Designing a minibinder against a SnoaL-like protein

A phenylalanine on one of the target's strands sits in a hydrophobic patch, next to a helix and a loop rich in basic residues. This was the binding site chosen for a 67-residue minibinder on a SnoaL-like domain-containing protein from Actinomycetes. All structures and outcomes here were computed, and none was tested at the bench.

Target sequence: MVTINDRNPREFIADFISSFNDDIAHGNDDPAAVVDRYYTPDIVQIFDGQQMDRERLIAHVRPLRKNKPTSRVEVHEAIADGNRLAAHYTMYVHIRGKDLTIESGVFAVFAPDGRMQRQQIFFRDVPAELDAESSQSGDQEGEEVPT

Starting binder: SDEEALKRIKELRKEIRELYANGADDKEIDKAEDELLEIYFAKKSIPEFRKHFYKSLFIDYGLPPDD

Computed backbone of the complex, before any changes:
Amino acid sequence: MVTINDRNPREFIADFISSFNDDIAHGNDDPAAVVDRYYTPDIVQIFDGQQMDRERLIAHVRPLRKNKPTSRVEVHEAIADGNRLAAHYTMYVHIRGKDLTIESGVFAVFAPDGRMQRQQIFFRDVPAELDAESSQSGDQEGEEVPT
Amino acid sequence: SDEEALKRIKELRKEIRELYANGADDKEIDKAEDELLEIYFAKKSIPEFRKHFYKSLFIDYGLPPDD
């Protein structure tokens, strides 16, 4: 894993998320090995007040490999201070024939070896339900926009 | 009704978690996951349904049925 010491924070977190999503959903590594490549054994993730640990991350591998979602990450802003990183990003996900847009804020702490040790994720409620025309799919820039 | 749909989403989340935990066949799990997604997309204009859906995607998959 690449540490954040020598990289643009935006590029670092974009690469971290993209490579993890690809390895976990589309790789063939042992599930525990994939998780251990990106996260420390004492990883704590908090999603909207709910905690996840290494065991739960490993348990996610089978659903993701069965469903094989594809995704694209658009980082809006990222700031780093030593081993800490904060970012605001949007993830566009295609899963089981459905297209999702997920906007998140994250605070993360990385261990010296570049693996993530802590992560707090906040989801932005995306109110512009795709029923409203204001967010309609004018963007066809080769991503085969899900919407 | 929205109350019936919300109850069904909560049931499906629990069922999917149990199916993964018990090593159920992919086709059995696919059926439950498809139903969950259909309810979500029918009700996604309602914030409470989006909240449950995000939990299903990011927290519940492959986990024991323990809240």

In the starting model, the binder's first helix met target Arg62, Pro63 and Lys66. Its acidic second helix faced target Lys66, Arg96 and Lys98, and its third covered that phenylalanine, Phe123. Each round mutated the reference, meaning the best binder so far, and was compared with it.

Round 1. Tyr20Ile replaced a first-helix ring that lay against target Arg62, Pro63 and Lys66. Predicted binding was reduced. Isoleucine made no lasting contact, the binder shifted, and its links to target Arg62 rearranged. The shorter side chain probably could not reach the target helix.

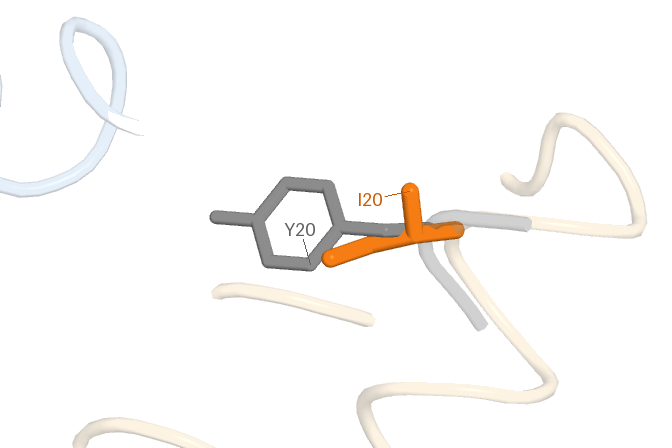
Tyr20Ile with the old binder overlaid on the new pose (old side chain gray, new orange); target residues, blue in close-ups, are too distant to appear here. Throughout, dashed lines are the polar contacts of just the one model drawn; a bond that most other predictions lack is treated as absent in the text.

Round 2. Gly23Asp/Asp30Ser/Glu38Asp/Ile59Val changed a loop glycine grazing target Arg62, two acids paired with target Lys66, Arg96 and Lys98, and an isoleucine against target Phe47 and Gln50. The calculation favored the set, which became the reference. Ser30 replaced its predecessor's salt bridges with hydrogen bonds, Asp38 and Val59 kept their partners, and Asp23 had no consistent contact. No single mutation could be credited.

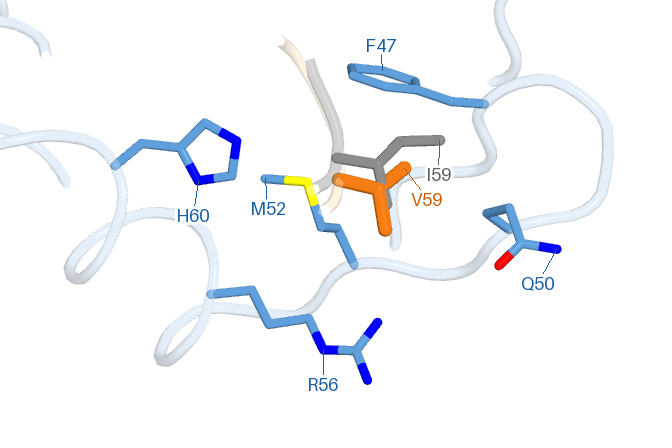
Ile59Val beside target Phe47, Gln50, Met52, Arg56 and His60.

Round 3. Tyr20Val returned to the tyrosine, which now also hydrogen-bonded to the backbone at its contact with target Arg62. The modelled interface deteriorated sharply. Valine only brushed that arginine, and the pose moved. Together with round 1, this suggested that short, branched side chains cannot supply the ring's reach and broad surface.

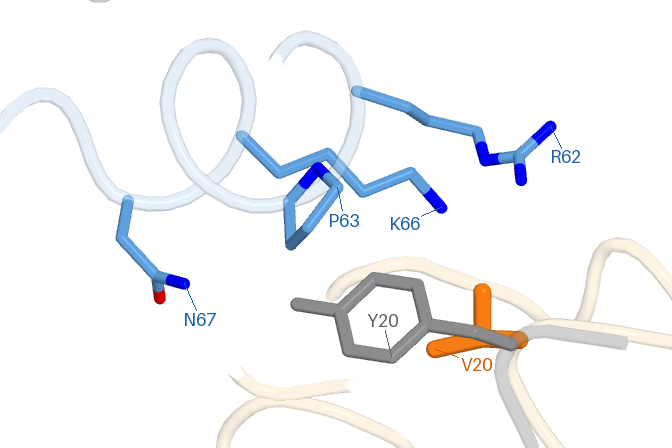
Tyr20Val with target Arg62, Pro63, Lys66 and Asn67.

Round 4. Pro47His/Arg50Tyr/Lys51Gln/Tyr61Ser altered two marginal contacts, Arg50's salt bridge to target Asp125, and Tyr61's interactions with target His60, Pro63, Leu64 and Asn67. Predicted binding was greatly reduced. Tyr50 moved to target Thr101 and Ile102, Ser61 kept only Pro63, and in the shifted pose binder Phe58 left target Phe123. Losing either the charge pair or the ring could have been responsible.

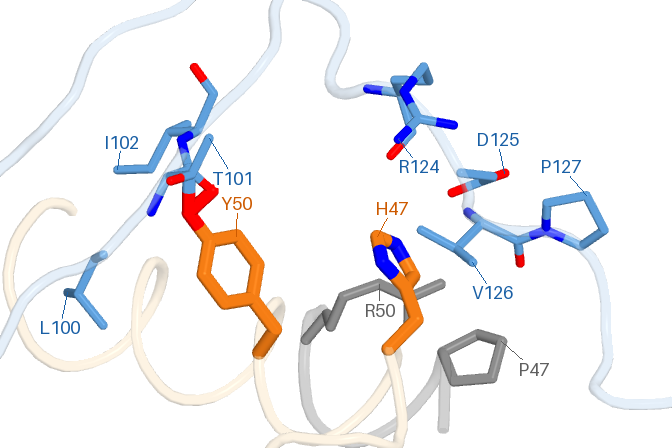
Arg50Tyr and Pro47His near target Thr101, Ile102 and Asp125.

Round 5. Phe41Met exchanged a second-helix ring resting on target Lys98 and Leu100 for a flexible chain. Predicted binding improved, and the mutation was carried forward. Methionine retained only the lysine contact, and binder Tyr61 lost a hydrogen bond to target His60, so the contacts did not explain the gain.

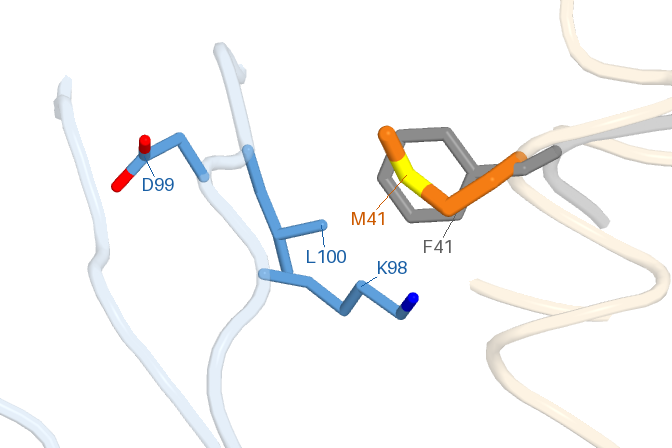
Phe41Met beside target Lys98, Asp99 and Leu100.

Round 6. Leu37Tyr/Lys44Arg/Lys55Tyr involved a leucine against target Arg96 and Lys98, a free loop lysine, and a lysine touching target Gln50. The calculation disfavored the combination. Tyr37 added target Ile95, Arg44 paired with target Glu133, and Tyr55 bonded to the backbone of target Asp48. However, binder Tyr40 left target Leu100 and binder Leu63 left target Arg56, losses that may have outweighed the additions.

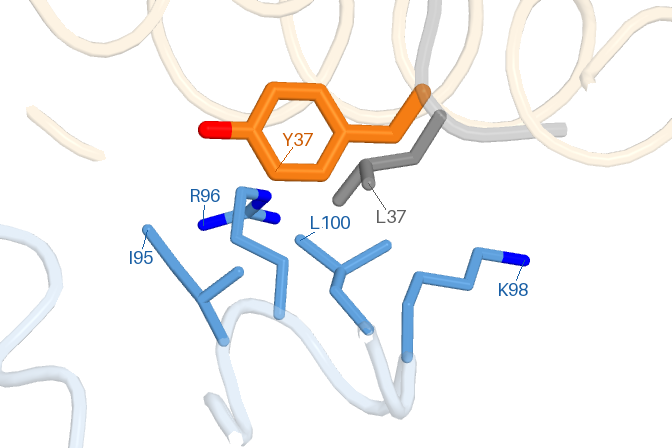
Leu37Tyr among target Ile95, Arg96, Lys98 and Leu100.

Round 7. Leu63Met changed a residue in the binder's tail that leaned on target Arg56. Predicted binding was essentially unchanged, and the reference stayed. Methionine also reached target Ala59, but extra contact at this edge apparently mattered little.

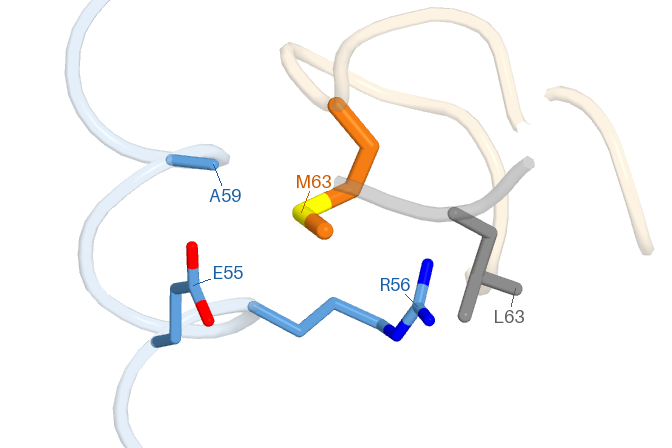
Leu63Met, the old binder overlaid on the new pose, near target Glu55, Arg56 and Ala59.

Round 8. Glu33Asp/Leu37Ala/Phe53Trp/Leu57Val shortened the glutamate linking target Lys66 and Asn67 and the leucine on target Arg96 and Lys98. It also changed Phe53, on target Leu100, and Leu57, which had a backbone hydrogen bond with target His60. The set was strongly disfavored by the calculation. Asp33 lost Asn67, Ala37 lost Arg96, Val57 traded His60 for Leu100 and Ile102, and the binder shifted. The second helix may have needed its longer side chains, though no mutation was isolated.

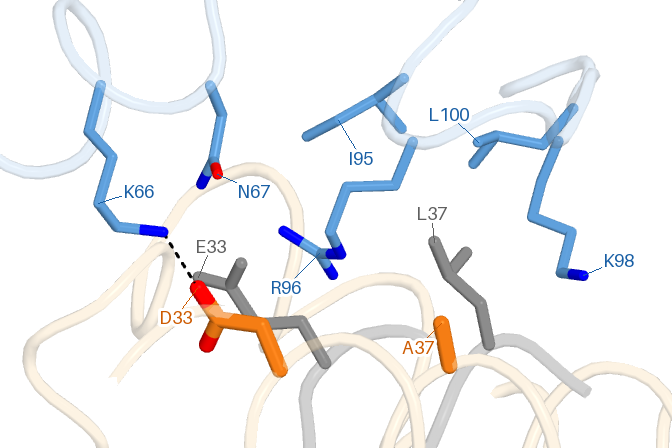
Glu33Asp and Leu37Ala facing target Lys66, Asn67, Arg96 and Lys98.

Round 9. Glu33Arg/Tyr54Arg/Lys55Val/Leu57Glu reversed the charge facing target Lys66 and replaced residues touching target Ile102 and Phe123 (Tyr54), Gln50 (Lys55) and His60 (Leu57). The modelled interface deteriorated severely, leaving no reliable placement. Plausible causes were repulsion from the target lysine and new charges beside the hydrophobic patch.

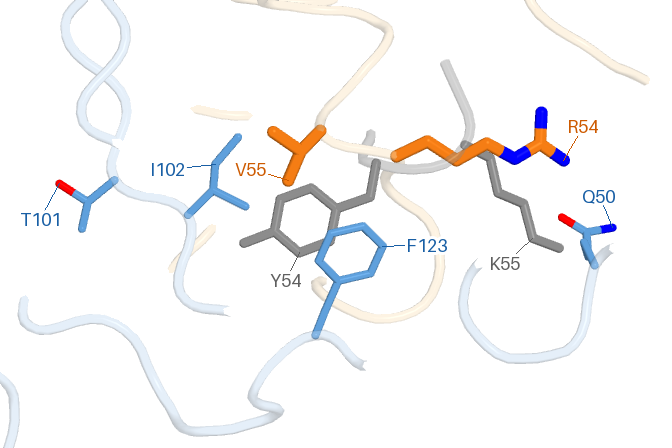
Lys55Val and Tyr54Arg, overlaid on the earlier pose, with target Gln50, Thr101, Ile102 and Phe123.

Round 10. Asp23Thr/Asp26Thr/Tyr61Asp removed an aspartate now paired with target Arg62, another touching target Lys66, and the ring on target Ala59, His60 and Pro63. Predicted binding fell steeply, and the binder could not be positioned with confidence. Both charge complementarity and aromatic packing along the target helix had presumably suffered.

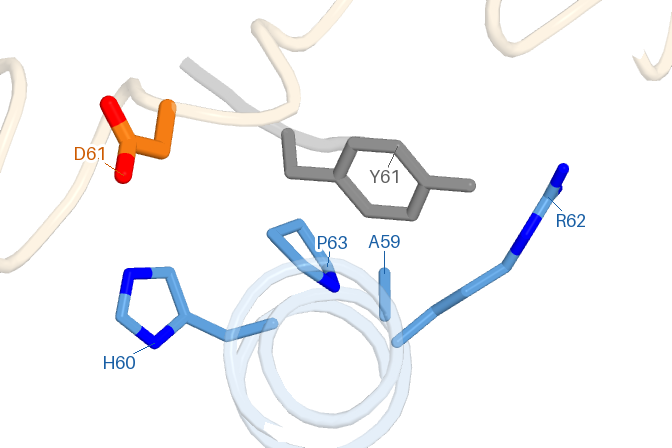
Tyr61Asp, overlaid on the earlier pose, by target Ala59, His60, Arg62 and Pro63.

Round 11. Leu37Ala/Lys44Asp/Phe58Lys trimmed the leucine on target Arg96 and Lys98, reversed a free loop charge, and replaced the ring nestled among target Phe47, Met91, Ile102 and Phe123. The calculation heavily disfavored this variant and found no dependable pose. Burying lysine among hydrophobic residues was a likely cost, although Leu37Ala could have contributed.

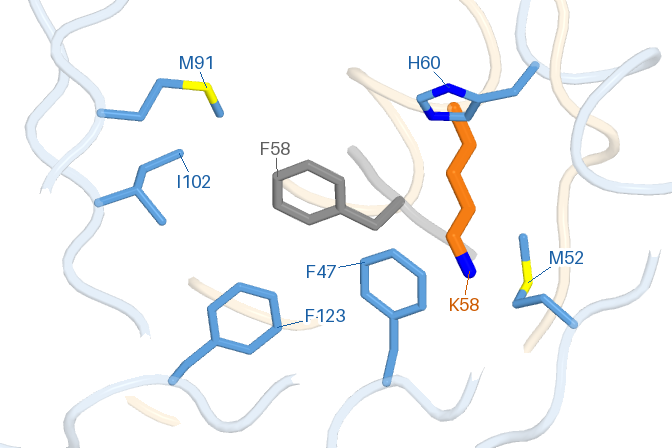
Phe58Lys, overlaid on the earlier pose, amid target Phe47, Met91, Ile102 and Phe123.

Round 12. Phe58Leu changed that same nestled ring alone, keeping the position hydrophobic. Predicted binding was reduced. Leucine had a backbone hydrogen bond with target His60 but, of the four hydrophobic partners, retained only Phe123. The pocket seemed to need the ring's size and shape as well as its nonpolar character.

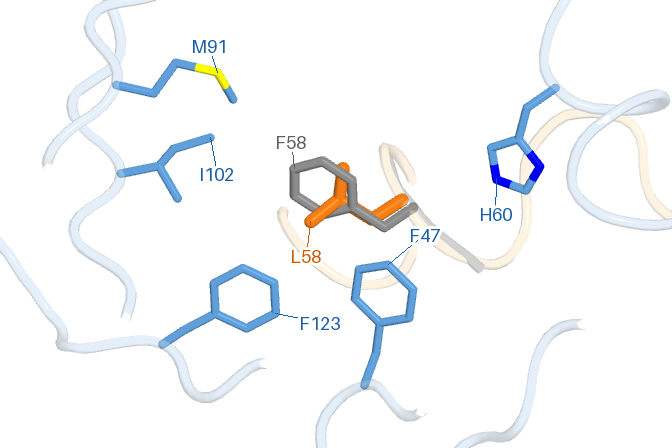
Phe58Leu with target Phe47, His60, Met91, Ile102 and Phe123.

Round 13. Ala21Leu/Ser30Ala/Leu63Ala changed an alanine skimming target Arg62, the serine bonded to target Lys66 and Arg96, and the leucine on target Arg56. Predicted binding stayed about level, so the reference was retained. All three new residues made little or no contact. The old interactions appeared dispensable, unless a new backbone hydrogen bond between binder Tyr61 and target Arg56 compensated.

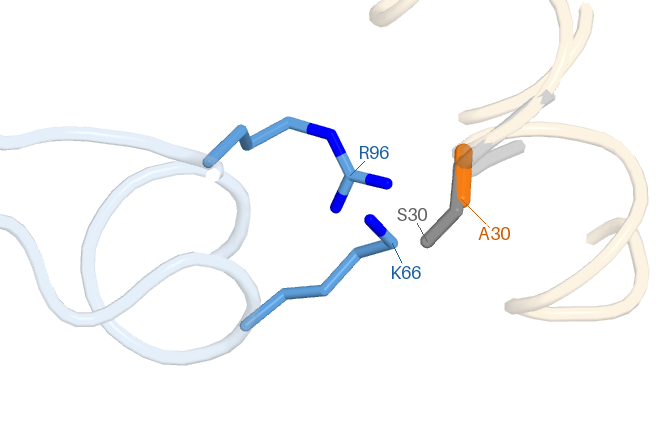
Ser30Ala near target Lys66 and Arg96.

Round 14. Ser56Phe enlarged a third-helix residue with no regular target contact. The modelled interface improved, giving a new reference. Phenylalanine did not engage the target either, but binder Tyr61 gained hydrogen bonds with target His60 and Asn67. The effect was probably indirect, perhaps through packing within the binder.

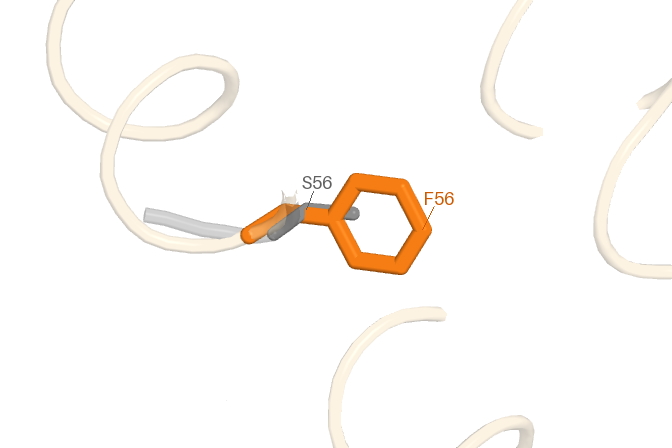
Ser56Phe, with no target residue near enough to draw.

Round 15. Ile29Leu/Lys51Arg/Tyr61Leu changed an isoleucine on target Lys66, a lysine grazing target Asp48, and the newly bonded tyrosine, which also covered target Pro63 and Leu64. Predicted binding was much reduced. Leu29 kept its contact, but Leu61 only brushed the target and the pose shifted. As in rounds 4 and 10, losing Tyr61 was a likely cause, though it was never mutated alone.

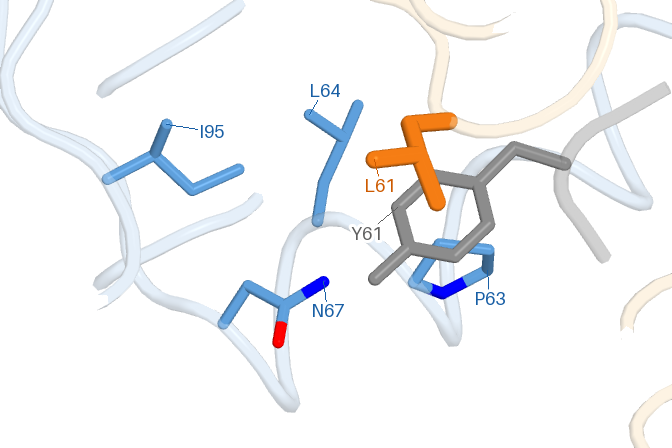
Tyr61Leu with target Pro63, Leu64, Asn67 and Ile95.

Round 16. Lys55Arg kept the charge of a third-helix residue then lying on target Phe47. It was disfavored by the calculation. Arginine formed a salt bridge with target Asp48, while binder Val59 left target Met52 and binder Tyr61 left target Leu64. The new polar contacts apparently did not repay the lost packing.

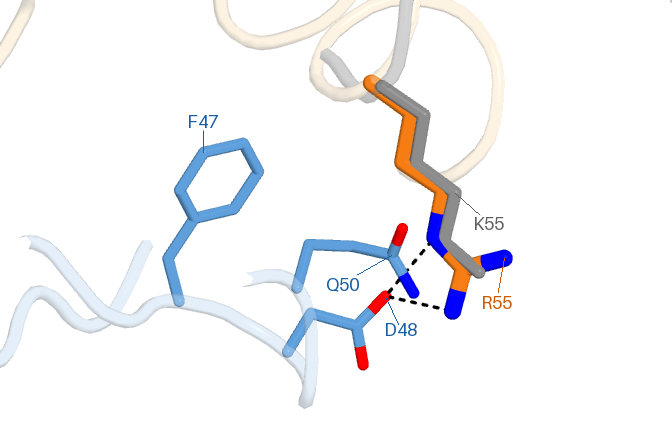
Lys55Arg beside target Phe47, Asp48 and Gln50.

Round 17. Asp25Pro/Leu57Phe/Leu63Ser changed a free loop aspartate, a leucine loosely approaching target His60, Leu100 and Ile102, and the leucine on target Arg56. Predicted binding improved, and the set was kept. Phe57 lay against target Ile95 and had a backbone hydrogen bond with His60. As Ser63 drew away from target Arg56, binder Asp60 paired with it, although binder Arg17 brought a like charge nearby. The new packing or salt bridge may have helped, but the mutations were not separated.

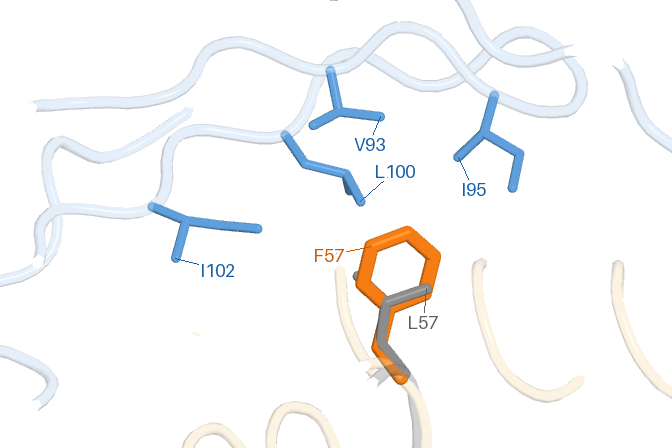
Leu57Phe among target Val93, Ile95, Leu100 and Ile102.

This last variant was the best overall, combining rounds 2, 5, 14 and 17. Its modelled interface was confident and greatly improved over the start.

Final binder: SDEEALKRIKELRKEIRELYANDAPDKEISKAEDELLDIYMAKKSIPEFRKHFYKFFFVDYGSPPDD

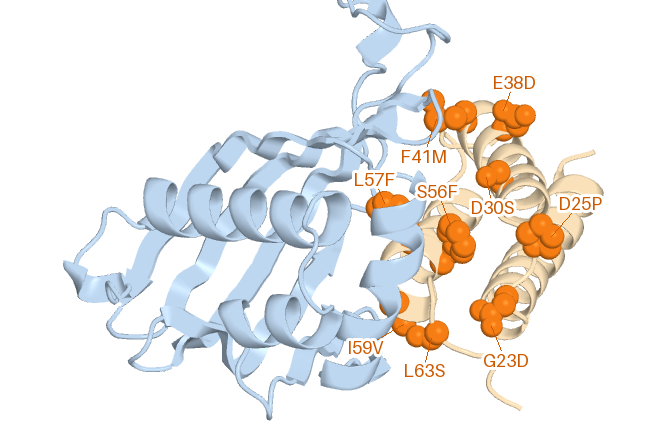
The final complex, target pale blue and binder pale orange, with side chains changed from the start as orange spheres.

The predictions favored aromatic anchors on the binder, most clearly Tyr20 along target Arg62, Pro63 and Lys66, and Phe58 in the pocket by target Phe123. Evidence from combined mutations also supported binder Tyr54, Phe57 and Tyr61. The best model matched the target's basic residues with acids at binder positions 23, 33, 34, 38 and 60, and kept binder Arg50 by target Asp125 and Leu37 against target Arg96 and Lys98. Methionine was preferred at binder position 41 and phenylalanine at 56, while positions 30 and 63 were tolerant. The calculations argued against shrinking the anchors, placing charge in the hydrophobic patch, facing target Lys66 with a positive residue, or trading packing for a peripheral salt bridge.